# Shaping a nanobody against a bacterial YCII-related protein

A tyrosine on one of the target's helices meets a leucine from the nanobody's third binding loop, CDR3, which also touches the neighbouring strands. The target is a bacterial YCII-related domain-containing protein, and the binder is a 125-residue nanobody.

Target sequence: MQYLLLIYRNEADLAHANPEERKKISAEYGAYTQSIIQSGHFKAGDGLQPTSTATTVRVRDGKMLTTDGPFAETREQLAGYYLVDAKDLDTALGLAARIPGAKTGSIEVRPVMIYDN

Starting binder: QVQLQESGGGLVQPGGSLRLSCAASGFTIRSSDMSWVRQAPGEGREWVSYIDSDDGSTYYADSVKGRFTIARDNVKNTLYLLMDSLKSDDTAVYYCARIIMSPGEYGLGRVRIVWGQGTQVTVSS

Predicted structure:
């Protein structure tokens, strides 16, 4: 069963991090990612650029409308994701708890829609 | 250009053995984390085995532990999957995969997977 693990963090924490702290956090994500690849849970994952690079698109009456930034203002911003294969929700929650960002931010665990083939 | 070419699949009876090969070009197999993944008809991809580039540590799915062995030949630049005690449940297309991890500046970096074309293994009496 597949779960999307959505990584949310306060972007202000990034602005205050010194270079050594940034390297440490990057290394923690590298080790975590390697561990879930080695255990067969990893399907996909990427980090996202800051919300300052985001654009929101809507279509109204056949017209494309764009707005700078994410579609909503939030206390924690989407920073990345993993897509994992896990046996059940308890397993997915365990994987999510081990994400480095779980300590300082939030991990949303969302089951992916399943369609029989 | 990075390429992976699997071979060695075929039809085999239960209890039989096969050796799958994955010839790599465009990179040195010793320098990359490598994996075997399989896909049975109508199913998603299932991880089978993994070999760490740094220390050569090997990892296996519970469903294949004790029966399958991942190995690499750095001279031939080839990854192997040695499959023993094959069962009908092992019927699948087997893919070789190169895993490339790049560190992020802050937080999660980038993970890319390069897949081969696959080789069919059929276990049938």
């Amino acid at each position: 069963m597949q779960y999307l693990l959505l990584i949310y963090r306060n972007e202000a924490d990034l602005a205050h991090a010194n270079p050594e702290e940034r390297k440490k956090i990057s290394a923690e994500y590298g080790a975590y990612t390697q561990s879930i690849i080695q255990s067969g849970h990893f399907k996909a994952g990427d980090g996202l650029q800051p919300t300052s690079t985001a654009t929101t698109v809507r279509v109204r009456d056949g017209k494309m409308l764009t707005t700078d930034g994410p579609f909503a203002e939030t206390r924690e911003q989407l920073a990345g994701y993993y897509l994992v294969d896990a046996k059940d929700l308890d397993t997915a929650l365990g994987l999510a708890a081990r994400i480095p960002g779980a300590k300082t931010g939030s991990i949303e665990v969302r089951p992916v829609m399943i369609y029989d083939n | 250009q990075v390429q992976l070419q699997e071979s060695g699949g075929g039809l085999v009876q239960p209890g039989g053995s096969l050796r799958l090969s994955c010839a790599a070009s465009g990179f040195t197999i010793r320098s990359s984390d490598m994996s075997w993944v399989r896909q049975a008809p109508g199913e998603g991809r299932e991880w089978v085995s993994y070999i760490d580039s740094d220390d050569g540590s090997t990892y296996y799915a519970d469903s294949v532990k004790g029966r399958f062995t991942i190995a690499r030949d750095n001279v031939k630049n080839t990854l192997y999957l040695l499959m023993d005690s094959l069962k009908s449940d092992d019927t699948a297309v087997y893919y070789c995969a190169r895993i490339i991890m790049s560190p992020g500046e802050y937080g999660l970096g980038r993970v890319r997977i390069v897949w081969g074309q696959g080789t069919q293994v059929t276990v049938s009496s």

Numbering runs sequentially along each chain, not by an antibody scheme. That tyrosine is target Tyr29, and its partner is binder Leu108. Elsewhere, binder Tyr106 lies among target Leu14, Arg22 and Ile25, while CDR2 faces target Gln34, Ile37 and Gln38.

However plausible, all structures and binding effects here are computed, not measured. Each round mutates the parent, meaning the best binder so far.

## 1. Gly104Ile

Problem: Is Gly104Ile likely to hurt the interaction with the target?

Solution: Yes, it is predicted to hurt, so glycine stays. The backbone of this CDR3 residue hydrogen-bonds to target Ser26, whereas the isoleucine variant has no reliable bound arrangement. A branched side chain may restrict a backbone shape that glycine adopts easily.

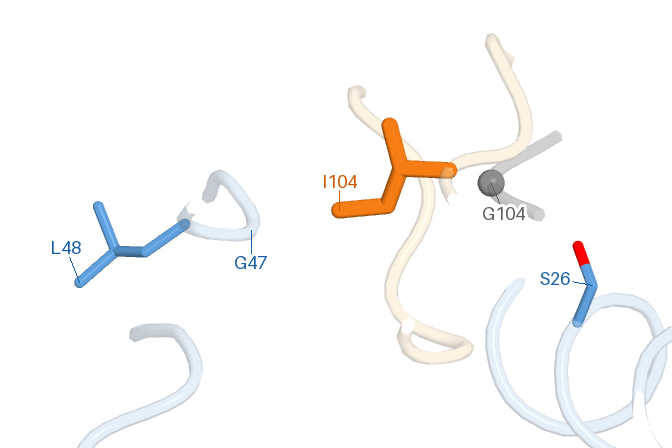
Gly104Ile near target Ser26, Gly47 and Leu48, with the old residue gray, the new orange and the target's residues blue. Only one of the repeated predictions is pictured each time, with dashes for its possible hydrogen bonds; some don't hold up in repeat predictions, and the text doesn't count them.

## 2. Gly107Leu

Problem: Would the Gly107Leu variant bind better or worse than the parent?

Solution: Better, by prediction, and it becomes the parent. This CDR3 glycine only grazes target Ile25, Ser26 and Tyr29, while leucine reaches target Ala79, plausibly filling spare space with nonpolar surface. Binder Tyr59 gains a hydrogen bond to target Gln38, although binder Gly109 loses its backbone bond to target Gly47.

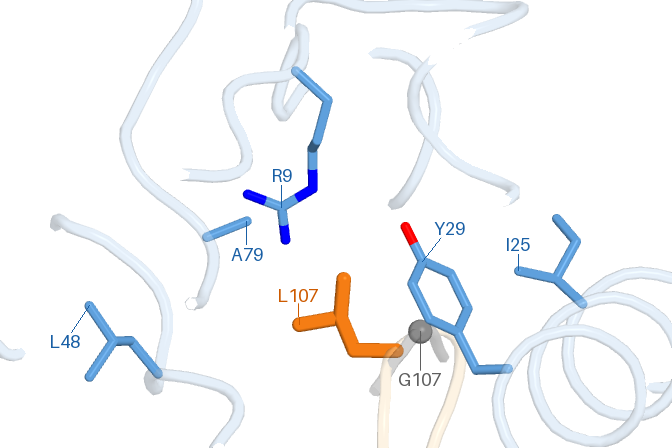
Gly107Leu with target Arg9, Tyr29 and Ala79.

## 3. Pro103Met

Problem: Would you keep Pro103Met or drop it?

Solution: Drop it; predicted binding suffers greatly. Proline merely brushes target Ser26, yet the methionine variant cannot be placed with confidence. Contacts do not explain this; perhaps the proline ring helps hold CDR3 in shape.

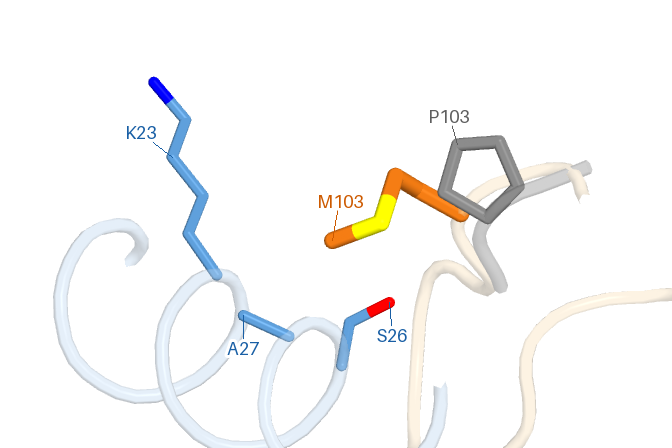
Pro103Met beside target Lys23, Ser26 and Ala27.

## 4. Val111Leu

Problem: Would Val111Leu make the binder better?

Solution: Probably not; it looks far worse in the model. Valine, late in CDR3, rests against target Ile37 and Phe42, and with leucine no dependable complex emerges. Both are hydrophobic, so the likely difficulty is leucine's length or branching.

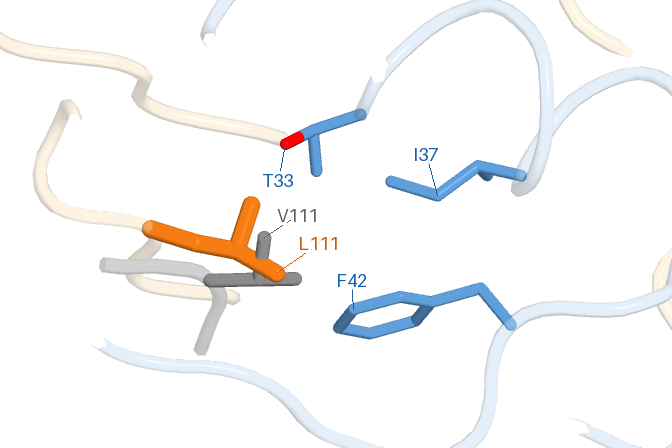
Val111Leu with target Thr33, Ile37 and Phe42.

## 5. Tyr106Arg

Problem: Can Tyr106Arg be regarded as beneficial for engaging the target?

Solution: No, it is predicted to be highly detrimental. The CDR3 tyrosine nestles among target Leu14, Ala17, Arg22 and Ile25, while the variant's placement is uncertain. Arginine probably sacrifices the ring's broad packing and brings positive charge near target Arg22.

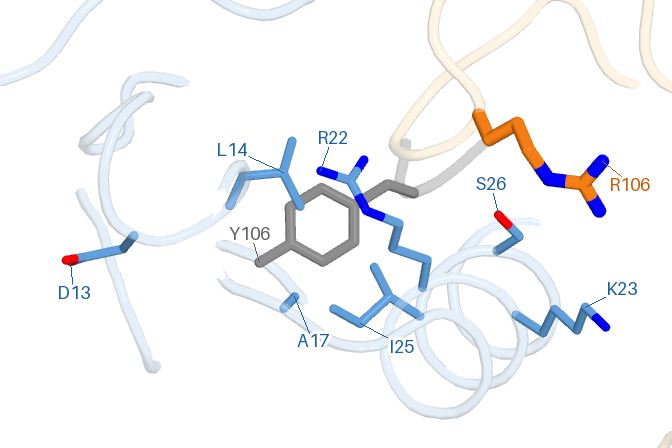
Tyr106Arg among target Leu14, Ala17, Arg22 and Ile25.

## 6. Val111Tyr

Problem: Does Val111Tyr reduce the binder's affinity?

Solution: Yes, it sharply reduces predicted affinity. Valine's fit against target Ile37 and Phe42 gives way to an unsettled complex. An aromatic ring can pair well with phenylalanine, but this result and round 4 suggest there is little room here.

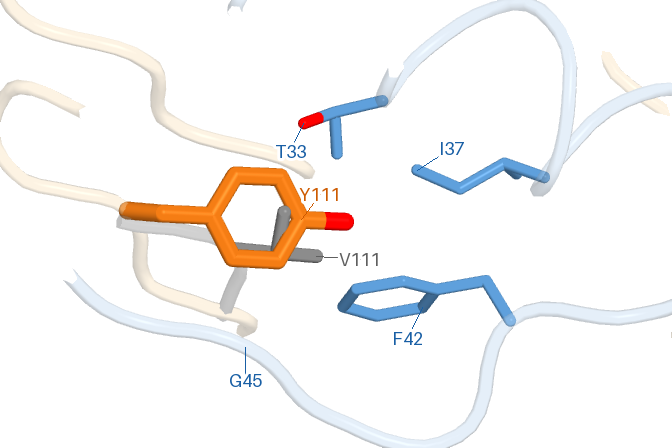
Val111Tyr near target Ile37, Phe42 and Gly45.

## 7. Leu108Gln

Problem: Is Leu108Gln likely to hurt the interaction?

Solution: Yes, it is expected to hurt badly. Leucine lies between target Tyr29, Tyr82 and the strand from Gly45 to Gly47; glutamine yields no trustworthy placement. The two are similar in size, so the likely cost is burying a polar amide without suitable hydrogen-bond partners.

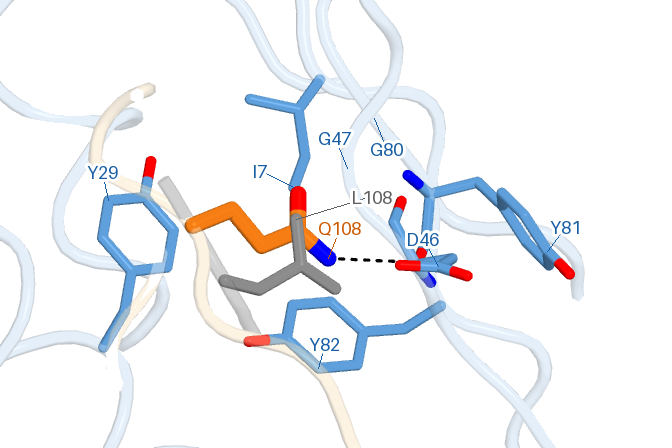
Leu108Gln with target Tyr29, Asp46, Gly47 and Tyr82.

## 8. Asp52His, Tyr106Asp and Leu108Arg

Problem: Would a variant combining Asp52His, Tyr106Asp and Leu108Arg bind better or worse than the parent?

Solution: Far worse, as computed, with no clear bound arrangement. In the parent, CDR2's Asp52 hydrogen-bonds to target Gln34 and Gln38, while binder Tyr106 and Leu108 supply broad packing. Putting charges in those packed positions is plausibly costly, but the blame cannot be divided among the mutations.

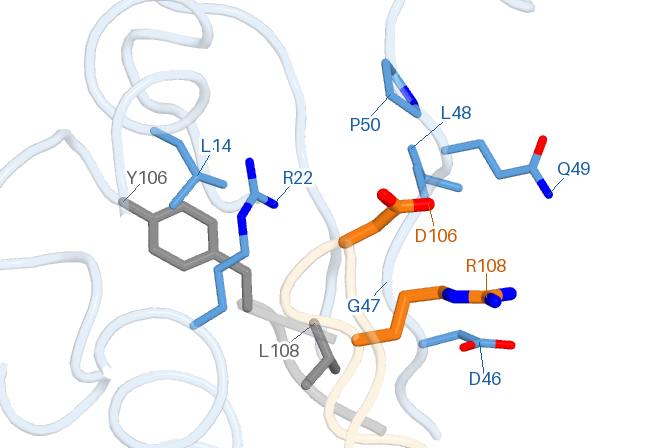
Leu108Arg and Tyr106Asp with target Leu14, Arg22, Asp46 and Gly47.

## 9. Glu105Asp

Problem: Would you keep Glu105Asp or drop it?

Solution: Keep it; predicted binding improves greatly, making this the parent. Either acid at this CDR3 position forms a salt bridge with target Arg22. The gains appear next door, where binder Tyr106 now packs against and hydrogen-bonds to target Glu21, and its backbone bonds to target Ser26. The shorter acid may draw the loop closer to the helix while preserving the charge pair.

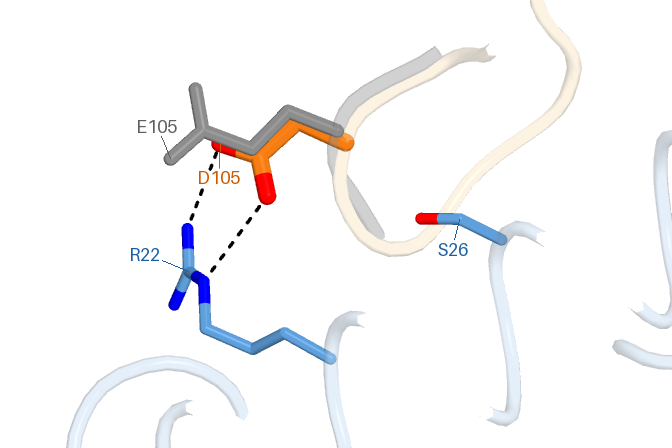
Glu105Asp beside target Arg22 and Ser26.

## 10. Leu107Tyr

Problem: Would Leu107Tyr make the binder better?

Solution: Probably not; the prediction is far worse. In the current parent, leucine touches target Tyr29, Gly47 and Ala79. With tyrosine, the binder finds no convincing position, perhaps because the rigid ring overfills that space.

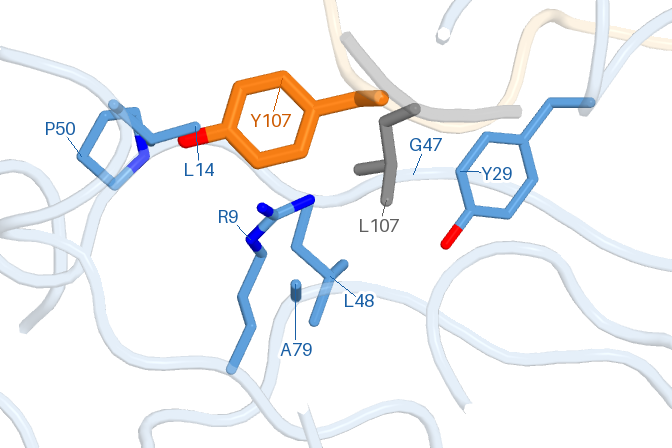
Leu107Tyr among target Arg9, Tyr29, Gly47 and Ala79.

## 11. Pro103Met, Leu108Pro and Gly109Ala

Problem: Can Pro103Met, Leu108Pro and Gly109Ala together be regarded as beneficial?

Solution: No, the set is strongly detrimental in the model. Methionine adds packing against target Ser26 and Ala27, alanine reaches target Thr33, and the new proline trades packing on target Gly45 and Gly47 for Ile7. Meanwhile, binder Tyr106 loses its contact with target Ala17 and its hydrogen bond to Glu21. Moving a proline and removing a glycine may distort CDR3 more than the new contacts can repay.

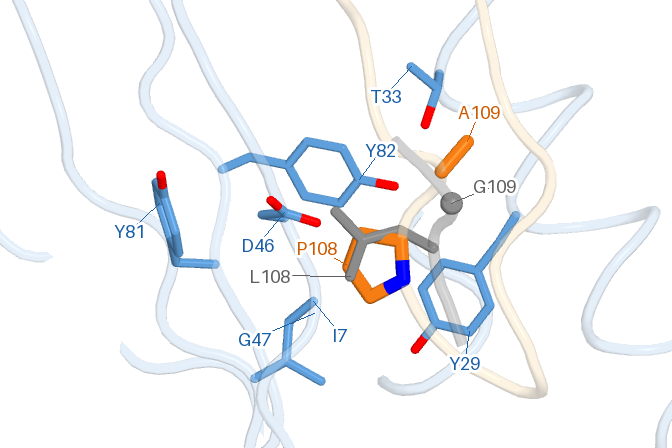
Leu108Pro and Gly109Ala with target Ile7, Tyr29, Thr33 and Tyr82.

## 12. Leu107Val

Problem: Does Leu107Val reduce affinity for the target?

Solution: Yes, computed affinity falls. Valine keeps contact with target Ala79 but not Tyr29 or Gly47, and binder Tyr106 lets go of target Glu21. Since glycine, valine and tyrosine all trail leucine, this position seems to need reach without excess bulk.

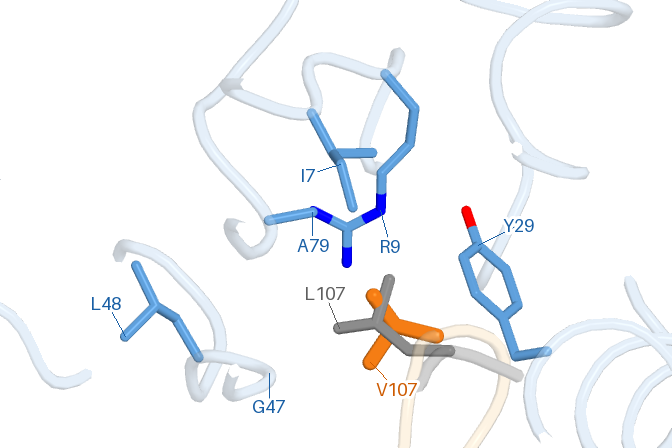
Leu107Val near target Tyr29, Gly47 and Ala79.

## 13. Tyr59Asn

Problem: Is Tyr59Asn likely to hurt the interaction?

Solution: Yes, the modelled interaction weakens, so the parent stands. This CDR2 tyrosine leans on target Gln38, which asparagine hardly reaches. Binder framework residue Trp47 also loses contact with target Ser39. The smaller side chain presumably leaves this patch less well covered.

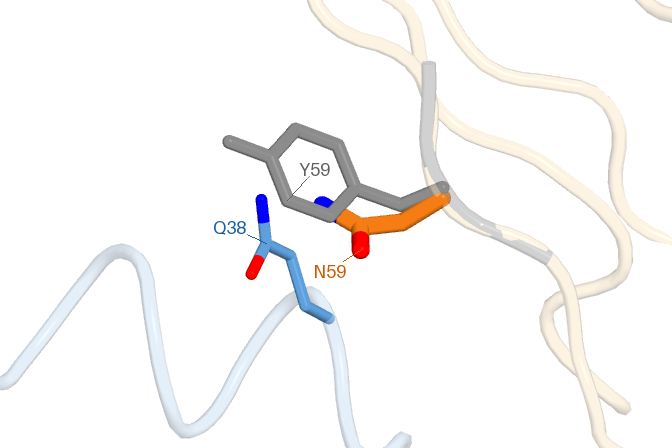
Tyr59Asn beside target Gln38, with the old binder laid onto the new pose.

## 14. Leu108Pro

Problem: Would Leu108Pro alone bind better or worse than the parent?

Solution: Worse, according to the prediction. Proline still touches target Tyr29, Asp46 and Tyr82, and exchanges packing on Gly45 and Gly47 for contact with Ile7 and a backbone hydrogen bond to Gly47. However, binder Arg45 loses its bond to target Lys43, and binder Tyr106 parts from target Glu21. A workable local fit may be straining the rest of the interface.

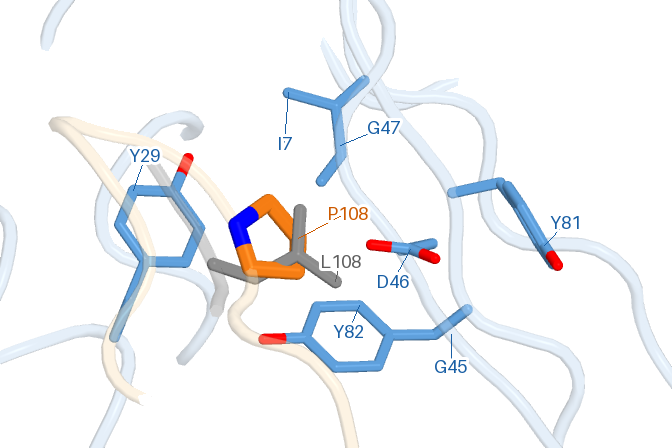
Leu108Pro among target Ile7, Tyr29, Gly47 and Tyr82.

## 15. Val111Ser

Problem: Would you keep Val111Ser or drop it?

Solution: Drop it; expected binding suffers severely, and the variant's position is unresolved. Small, polar serine probably cannot replace valine's hydrophobic contact with target Ile37 and Phe42. Taken with leucine and tyrosine, it suggests that both size and polarity matter here.

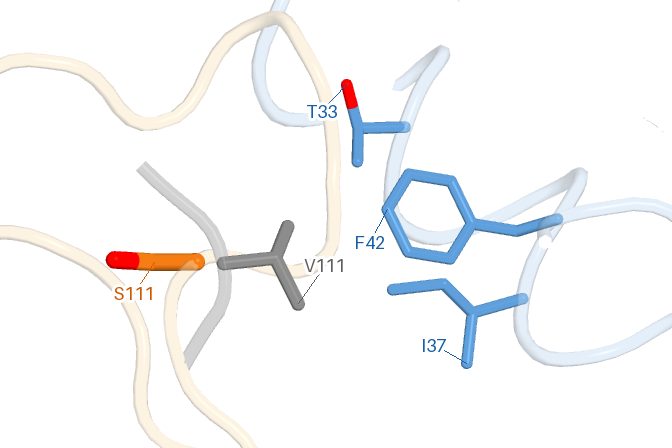
Val111Ser near target Thr33, Ile37 and Phe42, with the variant laid onto the parent's pose.

## 16. Tyr59Asn, Ile99Tyr and Arg110Lys

Problem: Would Tyr59Asn, Ile99Tyr and Arg110Lys together make the binder better?

Solution: Probably, yes; predicted binding improves, and all three pass into the parent. Binder Asn59 hydrogen-bonds to the backbone of target Gln38, replacing tyrosine's packing. In CDR3, Tyr99 touches target Ile37 as isoleucine does, and Lys110 forms a salt bridge with target Asp46, where arginine has no steady contact. Binder Val111 loses touch with target Ile37.

Because Tyr59Asn alone is unfavorable, the gain seems to depend on one or both companions. The salt bridge is a plausible contributor, but no variant isolates it.

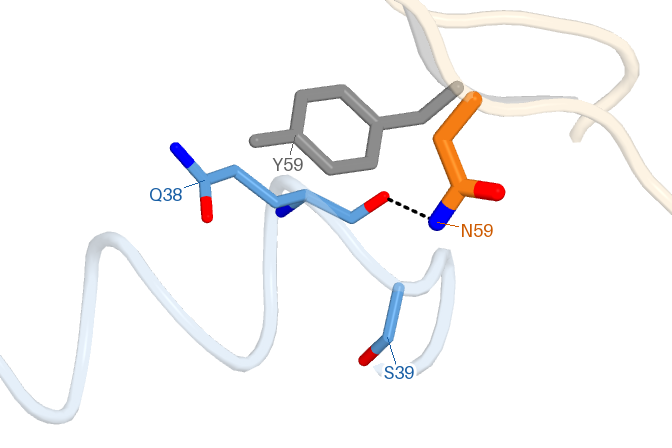
Tyr59Asn with target Gln38 and Ser39.

## 17. Leu108Phe

Problem: Can Leu108Phe be regarded as beneficial for engaging the target?

Solution: No, it is predicted to be very detrimental, so leucine stays. Phenylalanine retains all of leucine's partners, including target Tyr29 and Tyr82, and adds target Ile7. The contacts do not explain the decline, though a flat, larger ring may crowd the site.

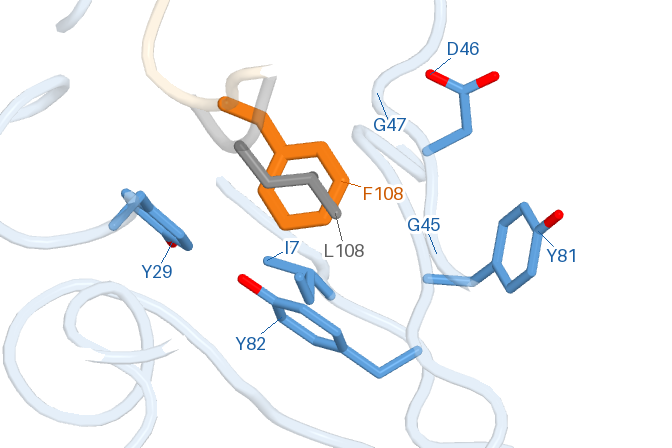
Leu108Phe among target Ile7, Tyr29, Asp46 and Tyr82.

## The resulting design

The best design comes from round 16 and carries Tyr59Asn, Ile99Tyr, Glu105Asp, Gly107Leu and Arg110Lys. It is predicted to bind far better than the starting nanobody, with a confidently modelled interface.

Final binder: QVQLQESGGGLVQPGGSLRLSCAASGFTIRSSDMSWVRQAPGEGREWVSYIDSDDGSTNYADSVKGRFTIARDNVKNTLYLLMDSLKSDDTAVYYCARYIMSPGDYLLGKVRIVWGQGTQVTVSS

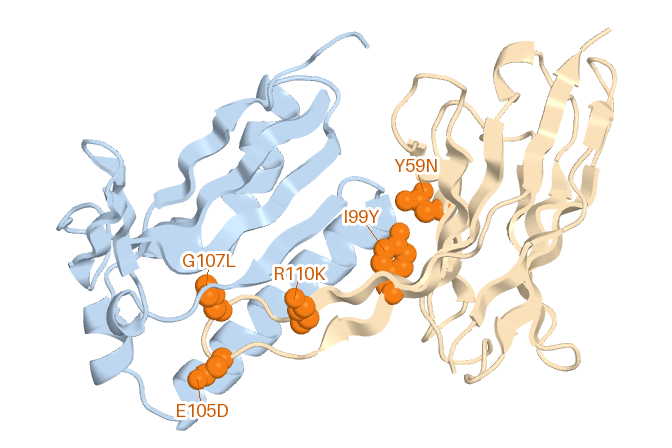
The whole final complex, with the target pale blue, the binder pale orange and side chains that differ from the start as orange spheres.

## What this target wants from a binder

The predictions favor a closely fitted CDR3. They place a tyrosine at binder position 106 against target Leu14, Glu21, Arg22 and Ile25, leucines at binder positions 107 and 108 between target Tyr29 and the strands, and a compact valine at 111 on target Phe42. Binder Pro103 and Gly104 are worth retaining, probably for loop shape.

Around that core, they favor a short acid at binder position 105 facing target Arg22. Binder Asn59, Tyr99 and Lys110 are favored as a set, meeting target Gln38, Ile37 and Asp46 respectively. Binder Trp47, Tyr50 and Asp52 contact the target between Gln34 and Gly40, though none is tested alone.

The predictions discourage charge at binder position 106, polar replacements at 108 and 111, proline at 108, and aromatic rings at 107, 108 and 111. Even a swap between hydrophobic residues calls for care, because shape appears to matter here as much as chemical class.